# Recognition along an exposed backbone of the ATP synthase epsilon chain

An exposed stretch of protein backbone offers hydrogen bonds that water can also supply. A binder has to replace that water while accommodating the charged and nonpolar side chains on either side. This was the problem posed to a 90-residue minibinder by a strand and adjoining loop of the ATP synthase epsilon chain from the Parcubacteria group. All structures and binding outcomes described here were computed, not measured.

Target sequence: MKIHFEITTPERQFVKDEVDSVTAMTQVGELTILNNHIPLVVPVAPGEVRVKKDGEELYFAVAGGFLEVRRELKGEPHDTRATILADSAVRVEEIEEVEAEQARQRAKKAMEEYKTTDSEKFAEATAAFERALSQLHVARRRKARGQTGIQQE

Starting binder: GGYRRKLAIIEAETPNAIIEAYAYESEEYPDEADFVILLKLKDGNPKPHASAIWLKIEDVTEESLKEKLEEWLKAIGEKDLKVKRFEKLN

Computed backbone of the complex, before any changes:
């Protein structure tokens, strides 16, 4: 029931794993690859790639590229290979972590700027800082839960 | 491509979607069929789902195709499949 899945960028093999399904966006809609999918090569639109593995969903953002589905050997179990050749890729939780950290830094700078000059803007900046910190904690927990199948540089 | 002989039609639905799926003779392997699945949301959302899987030509049966549809629906988070029509063609 598993397929061989990978995402490759010009710089490295970003993801290589055995998964239950891969869903990618094409120009005419979503395409879902399961075991025994027929061979094809199609453009992948910029966007989300959704991967299911053992009841867990993993999400990646790709900047476009191509999806290649190959049949390894006729008659072999689990012989389907799905490869995304992407210009760039990132795990979605990593984007959320970076965005939350940037928001935290902006809020910290605003707190320092308004601490003695504008109490209303200081309160707004403090609330933004606390919100960003909460988002950061959530992103880090989700990233930690999903790292077991992903090799990182 | 060439003309591909259609072996079967199956129409089905879930609470959220309409499914039209077709089995065709394989272009490469005479002992195989290609099962092409198209799913459209009932609310007119423009993002349909698709898939295409190969199977043995002897497995072009209502029972086997329903099982493949159920497996595919589980992969995309849909459930409660109801087959509306099955037609085996010559």
């Amino acid at each position: 029931m598993k397929i061989h899945f990978e995402i490759t960028t010009p710089e490295r093999q970003f993801v290589k794993d055995e998964v239950d399904s891969v869903t990618a966006m094409t120009q005419v809609g979503e395409l879902t690859i399961l075991n025994n999918h027929i061979p094809l090569v199609v453009p992948v639109a910029p966007g989300e790639v959704r991967v299911k593995k053992d009841g867990e969903e993993l999400y990646f953002a790709v900047a476009g590229g191509f999806l290649e589905v190959r049949r390894e050997l006729k008659g072999e179990p689990h012989d389907t290979r799905a490869t995304i050749l992407a210009d760039s890729a990132v795990r979605v939780e990593e984007i959320e972590e970076v965005e939350a950290e940037q928001a935290r830094q902006r809020a910290k700078k605003a707190m320092e700027e308004y601490k003695t000059t504008d109490s209303e803007k200081f309160a707004e900046a403090t609330a933004a800082f606390e919100r960003a910190l909460s988002q950061l904690h959530v992103a880090r927990r989700r990233k930690a839960r999903g790292q077991t199948g992903i090799q990182q540089e | 491509g060439g003309y591909r002989r259609k072996l079967a039609i199956i129409e089905a639905e879930t609470p959220n979607a309409i499914i039209e799926a077709y089995a065709y003779e394989s272009e490469e392997y005479p002992d195989e069929a290609d099962f092409v699945i198209l799913l459209k949301l009932k609310d007119g959302n423009p993002k349909p789902h698709a898939s295409a899987i190969w199977l043995k030509i002897e497995d072009v049966t209502e029972e086997s195709l329903k099982e493949k549809l159920e497996e595919w629906l589980k992969a995309i988070g849909e459930k409660d499949l109801k087959v509306k029509r099955f037609e085996k063609l010559n």

In the starting model, binder residues 48 to 54, mostly in the fourth strand, made backbone hydrogen bonds with the target's Glu30, Thr32, Asn36 and Ile38. The binder's first helix lay against target Thr32 and Leu34, while its Asp31 and Glu32 formed salt bridges with target Lys74 and Arg71, respectively. Each trial was built on, and compared with, the best design so far, called the baseline.

## The pairing strand

Trial 1 introduced P48A/A52I, and the variant ranked far lower than the starting design. Binder Pro48, in the loop before the fourth strand, had made a backbone hydrogen bond with target Glu30. Within the strand, Ala52 had bonded through its backbone to target His37 and Ile38 and rested against the latter. The variant could not be placed reliably on the target, so the effects of a more flexible loop and a bulkier strand residue could not be separated.

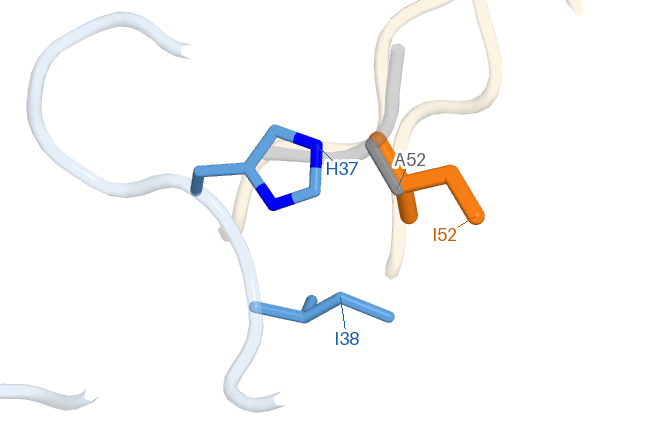
The binder's A52I mutation beside target His37 and Ile38, with the old side chain in gray, the new one in orange and target residues in blue. Here and below, any dashes link polar atoms that lie close in one sampled model; only those that persist from model to model count as bonds in the text.

In trial 2, A50M improved predicted binding. Binder Ala50, in the fourth strand, had contributed only backbone hydrogen bonds, to target Glu30 and Thr32. Methionine kept these and extended its flexible, nonpolar side chain onto target Val28 and Gly29. Covering that surface may have helped, although the contacts alone did not establish the cause. The mutation was carried forward.

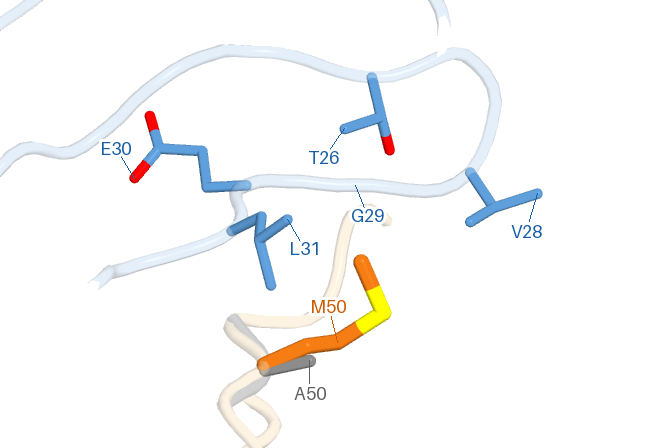
A50M on the binder, with target Thr26, Val28, Gly29, Glu30 and Leu31.

Trial 3 combined L38T/H49K and ranked higher than the baseline. Binder position 38, in the third strand, had no lasting contact with the target as either residue. In the fourth strand, His49 had leaned on target Glu30 and hydrogen-bonded to it, whereas lysine lay against the same residue and formed a salt bridge. A full positive charge beside the carboxylate was the likelier source of the gain, though neither mutation was tested alone. Binder Tyr29 lost its contact with target Lys74. Both mutations entered the baseline.

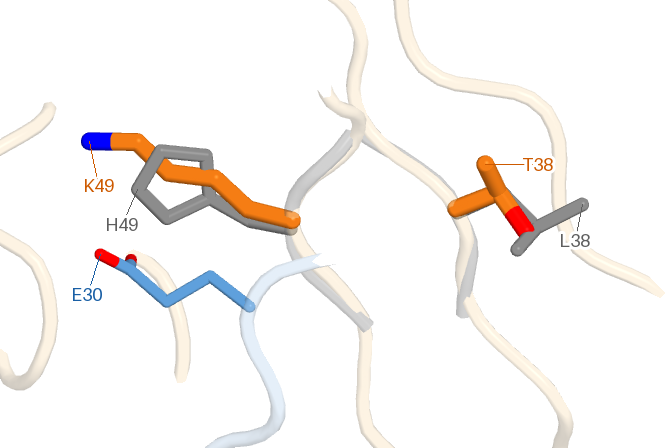
The binder's H49K and L38T mutations, shown with target Glu30.

## Beside the target's Asn36 to Ile38 loop

With A52V in trial 4, predicted binding was weaker. Valine preserved alanine's backbone bonds to target His37 and Ile38 and still touched Ile38, but binder Asp34 no longer reached that isoleucine. The branched side chain may have fitted less well in this particular baseline, though so small a change in contacts was no firm explanation. Alanine stayed.

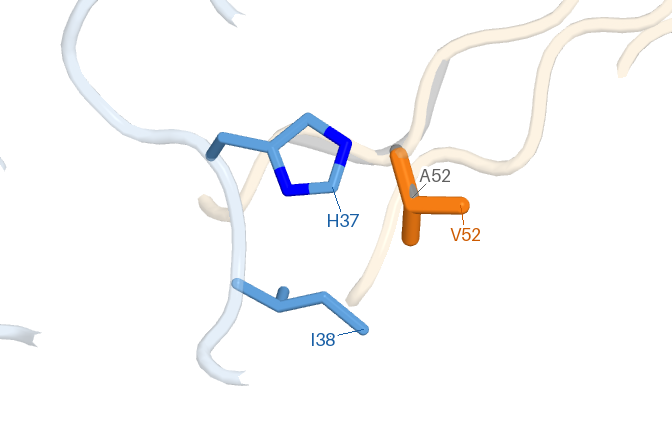
A52V on the binder, next to target His37 and Ile38.

Trial 5, D34N/I53V, left predicted binding essentially unchanged. In the binder's third strand, Asn34 lay against target Ile38 as aspartate had, and in the fourth, Val53 met target Asn36 as isoleucine had. These contacts apparently required neither the negative charge nor the extra carbon. The pair was not adopted.

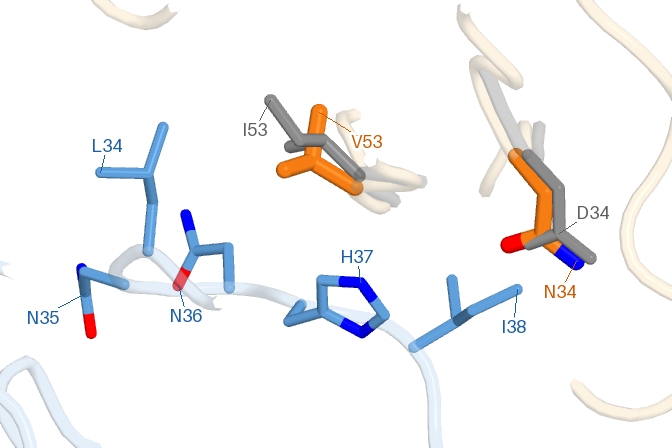
The binder's I53V and D34N mutations along the target loop from Leu34 to Ile38.

## Across from the target's Glu30 and Thr32

M50S/S51A/I53D, in trial 6, ranked far lower. In the baseline, binder Met50 had covered target Val28, Gly29 and Leu31, Ser51 had hydrogen-bonded to the backbone of target Thr32, and Ile53 had rested on target Asn36. The mutations shortened the first side chain, removed the hydroxyl from the second and made the third a charged residue that is poorly suited to strands. No dependable model of the complex emerged, and any of the three could have contributed.

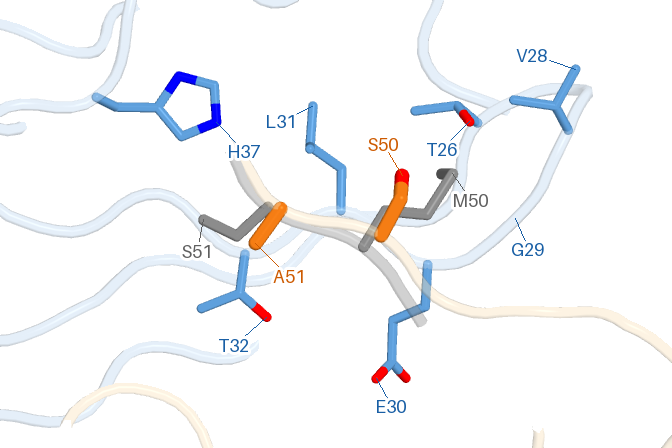
M50S and S51A, with the variant laid onto the earlier design's pose near target Val28 to Thr32 and His37.

Trial 7 made the single mutation K49E, and predicted binding was greatly reduced. The salt bridge from binder Lys49 to target Glu30 gave way to two carboxylates close together. Contacts gained by binder Tyr29 with target Lys74, and by binder Ala75 with target Leu34, did not compensate. Because this mutation stood alone, it tied the loss to position 49, most plausibly through attraction turning into repulsion. Lysine was retained.

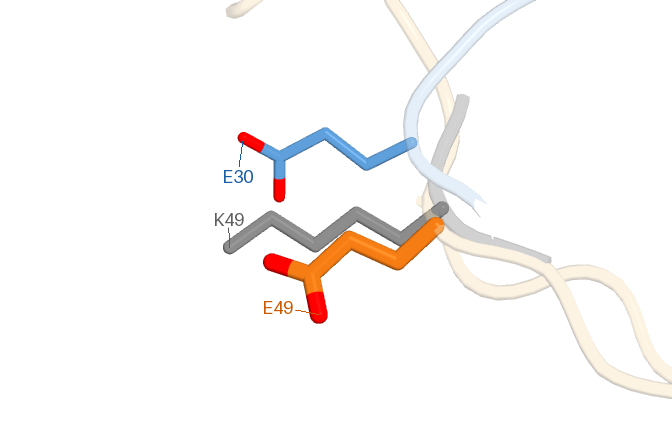
The binder's K49E mutation opposite target Glu30.

In trial 8, E32H/M50S/S51K gave much weaker predicted binding. Binder Glu32, in the third strand, had formed a salt bridge with target Arg71, which histidine could not reproduce. Serine again lacked the reach of Met50 toward target Val28, Gly29 and Leu31, and a long, charged lysine replaced the small Ser51 that had bonded to target Thr32. The variant's position on the target was too uncertain to show which change mattered most, and it was set aside.

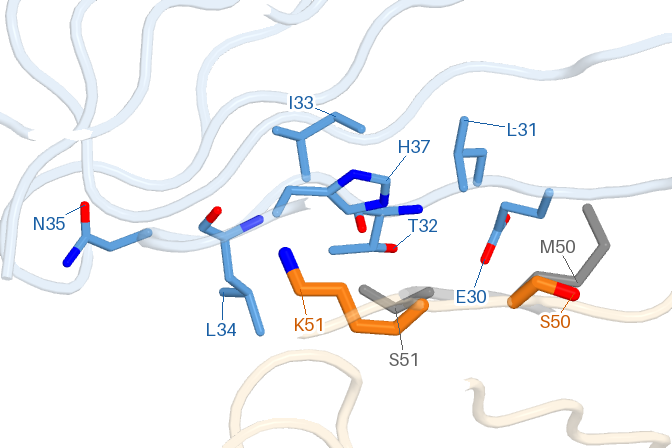
M50S and S51K, with the variant superimposed on the earlier design's pose beside target Glu30 to Asn35 and His37.

Trial 9 brought in S51T/A52G/W72F, and predicted binding was stronger. Binder Thr51 kept serine's hydrogen bond to the backbone of target Thr32. Gly52 gave up alanine's side-chain contact with target Ile38 but held the backbone bonds to His37 and Ile38. In the binder's first helix, Phe72 covered target Thr32 and Leu34 as tryptophan had, Glu71 gained a contact with target Leu34, and Ile76 lost one with target Thr32. Threonine's preference for strands, or a resettling of the helix around a smaller ring, could have helped, but no mutation could be credited individually. All three were carried forward.

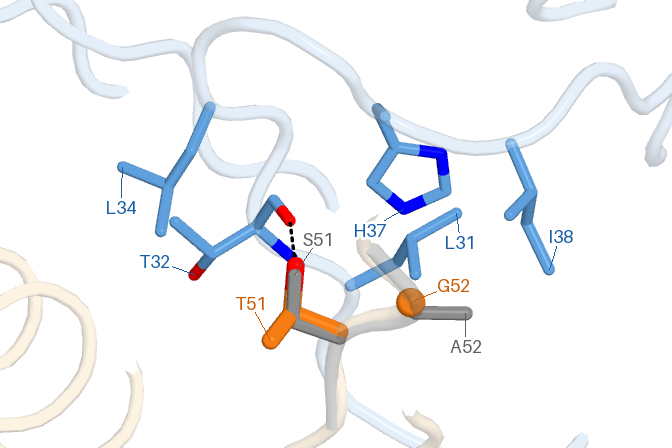
The binder's A52G and S51T mutations among target Leu31, Thr32, Leu34, His37 and Ile38.

## The strand's side chains and the flanking loops

After Y3E/M50K/E78Q in trial 10, the ranking was about the same. Binder loop positions 3 and 78 made no persistent target contact before or after. Lys50 maintained the backbone bonds to target Glu30 and Thr32 but lacked methionine's contacts with Val28 and Gly29. Binder Lys47 also let go of target Gln27 and Gly29, and binder Glu71 of target Leu34. This tolerance suggested that covering Val28 and Gly29 was dispensable here, and that lysine's similarly long chain could serve in methionine's place. The baseline was kept.

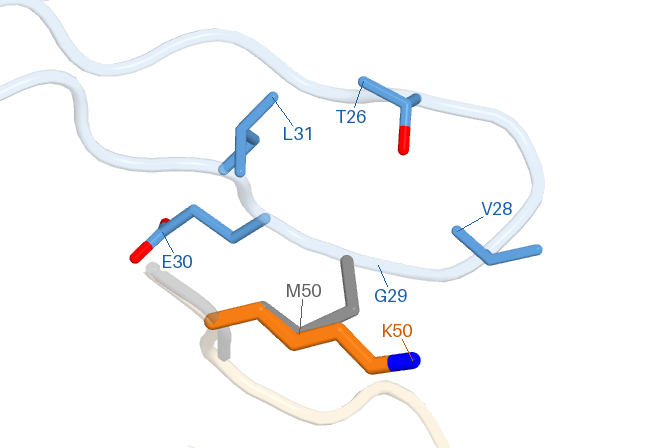
M50K on the binder, near target Thr26 and Val28 to Leu31.

Trial 11 tested M50P/G52A/I53F, which ranked far below the baseline. Binder Pro50 had no stable hold on the target, having lost both the side-chain contacts and the backbone bonds to Glu30 and Thr32. Binder Ala52 touched target Ile38 but no longer bonded to His37, and the binder's Asp34 and Lys47 lost their contacts too. Phe53 spread across target Leu34, Asn36 and His37, yet neither this nor new contacts from binder Lys49, Trp54 and Lys68 made up the difference. Proline has no amide hydrogen to donate and distorts strands, making it the likeliest cause, although it was not isolated.

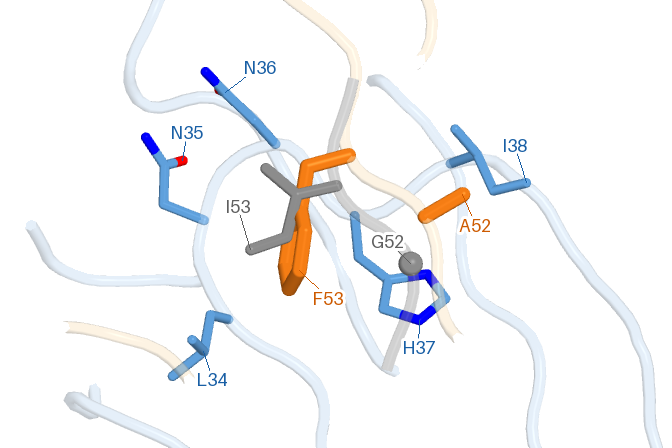
The binder's I53F and G52A mutations beside target Leu34 to Ile38.

Predicted binding was reduced by Y29E/D31N/K49T in trial 12. In a binder loop, Tyr29 had only grazed target Arg71, and its replacement formed a salt bridge with target Lys74. Nearby position 31 had no consistent target contact as either residue. Binder Thr49 still lay against target Glu30 but offered a hydrogen bond in place of the salt bridge. Elsewhere, binder Trp54 lost a hydrogen bond to target Asn36 and binder Glu71 left target Leu34, while binder Ile76 regained target Thr32. Loss of the charge pair at position 49 fitted the earlier results there, though the other mutations may have contributed. None was kept.

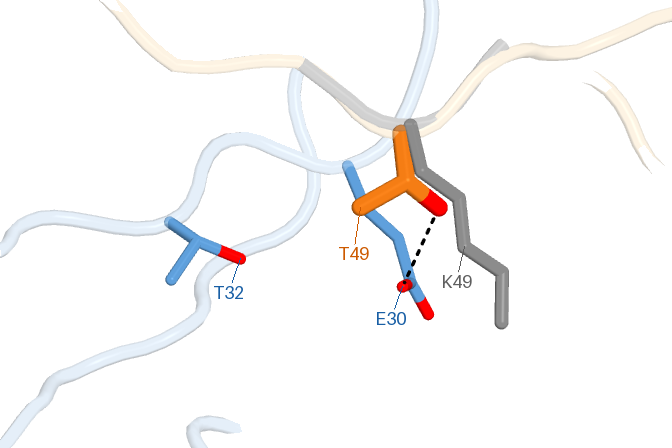
K49T on the binder, with target Glu30 and Thr32.

Trial 13, G52L, made no appreciable difference to predicted binding. Leucine retained glycine's backbone bonds to target His37 and Ile38 and added side-chain contact with both, while binder Asp34 lost its contact with Ile38. Position 52 therefore had room for a large residue in this baseline, and loss of the Asp34 contact could not by itself explain the earlier A52V result. Glycine remained.

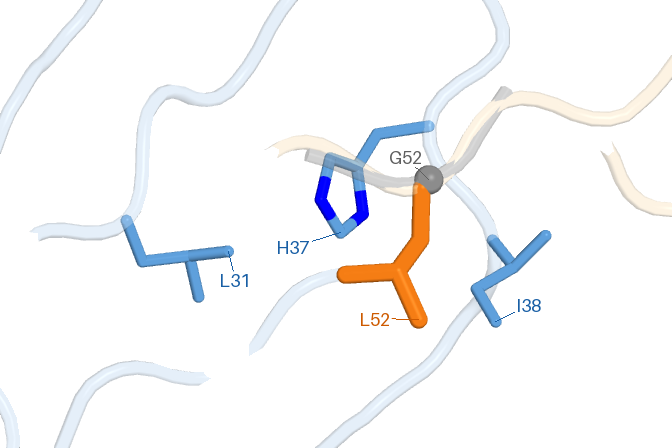
The binder's G52L mutation amid target Leu31, His37 and Ile38.

In trial 14, Y29W/P48R ranked about level with the baseline. Both positions lay in binder loops. Trp29 rested on target Leu73, replacing tyrosine's glancing contact with Arg71. Arg48 kept proline's backbone bond to target Glu30, although binder Lys47 lost its contacts with target Gln27 and Gly29. That backbone bond evidently did not depend on the proline ring. The mutations were not carried forward.

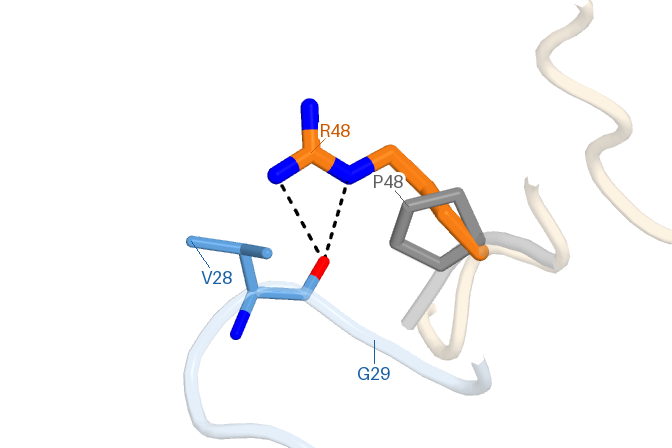
P48R on the binder, near target Val28 and Gly29.

Trial 15 paired M50F/G52V, and predicted binding was effectively unchanged. Binder Phe50 lay across target Val28, Gly29, Glu30 and Leu31, a broader patch than methionine had covered. Val52 touched target Ile38, which again lost contact with binder Asp34, and both mutated positions kept their backbone bonds. The two mutations might each have been neutral, or a gain from one might have offset a cost from the other. The baseline stood.

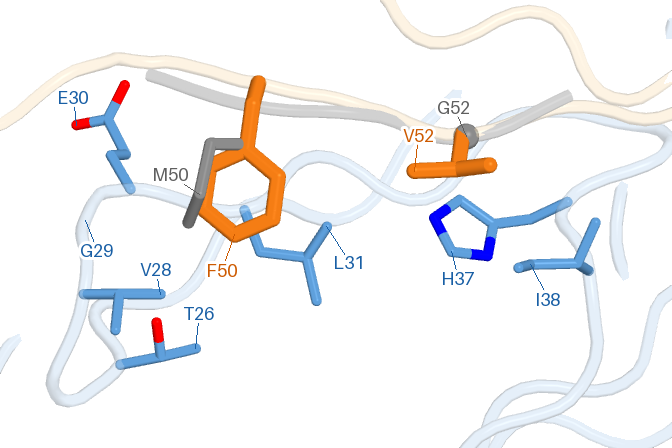
The binder's M50F and G52V mutations, with target Val28 to Leu31, His37 and Ile38.

## The interface as a whole

The best design was the one from trial 9, carrying L38T/H49K/A50M/S51T/A52G/W72F. It ranked far higher than the starting binder, and its interface was predicted with confidence.

Final binder: GGYRRKLAIIEAETPNAIIEAYAYESEEYPDEADFVITLKLKDGNPKPKMTGIWLKIEDVTEESLKEKLEEFLKAIGEKDLKVKRFEKLN

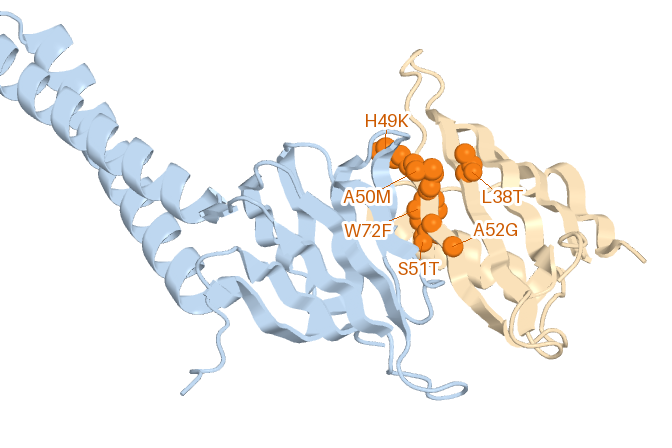
The whole final complex, with the target in pale blue, the binder in pale orange and side chains that differ from the start as orange spheres.

The predictions favored a binder whose residues 48 to 54 kept their backbone pairing with target Glu30, Thr32, Asn36 and Ile38. The clearest side-chain preference was for a positive charge at binder position 49, opposite target Glu30. At position 50, methionine outranked alanine, and the similarly large lysine and phenylalanine were tolerated alongside other mutations. A small hydroxyl-bearing residue at 51 supplied a hydrogen bond to the backbone of target Thr32. Position 52 followed no simple size rule: glycine and leucine ranked alike, whereas valine ranked below alanine in an earlier baseline.

Around this core, the favored design had an aliphatic residue at 53 against target Asn36, and tryptophan at 54 against target Asn36, Ile38 and Arg71. It also had an aromatic ring at 72 over target Thr32 and Leu34, and a carboxylate at 32 paired with target Arg71. None of these was tested in isolation.

The predictions most clearly disfavored a negative charge at binder position 49. Proline at 50, serine at 50 combined with loss of the hydroxyl at 51, and the pair P48A/A52I were also best avoided, although the evidence against them came only from variants with several mutations.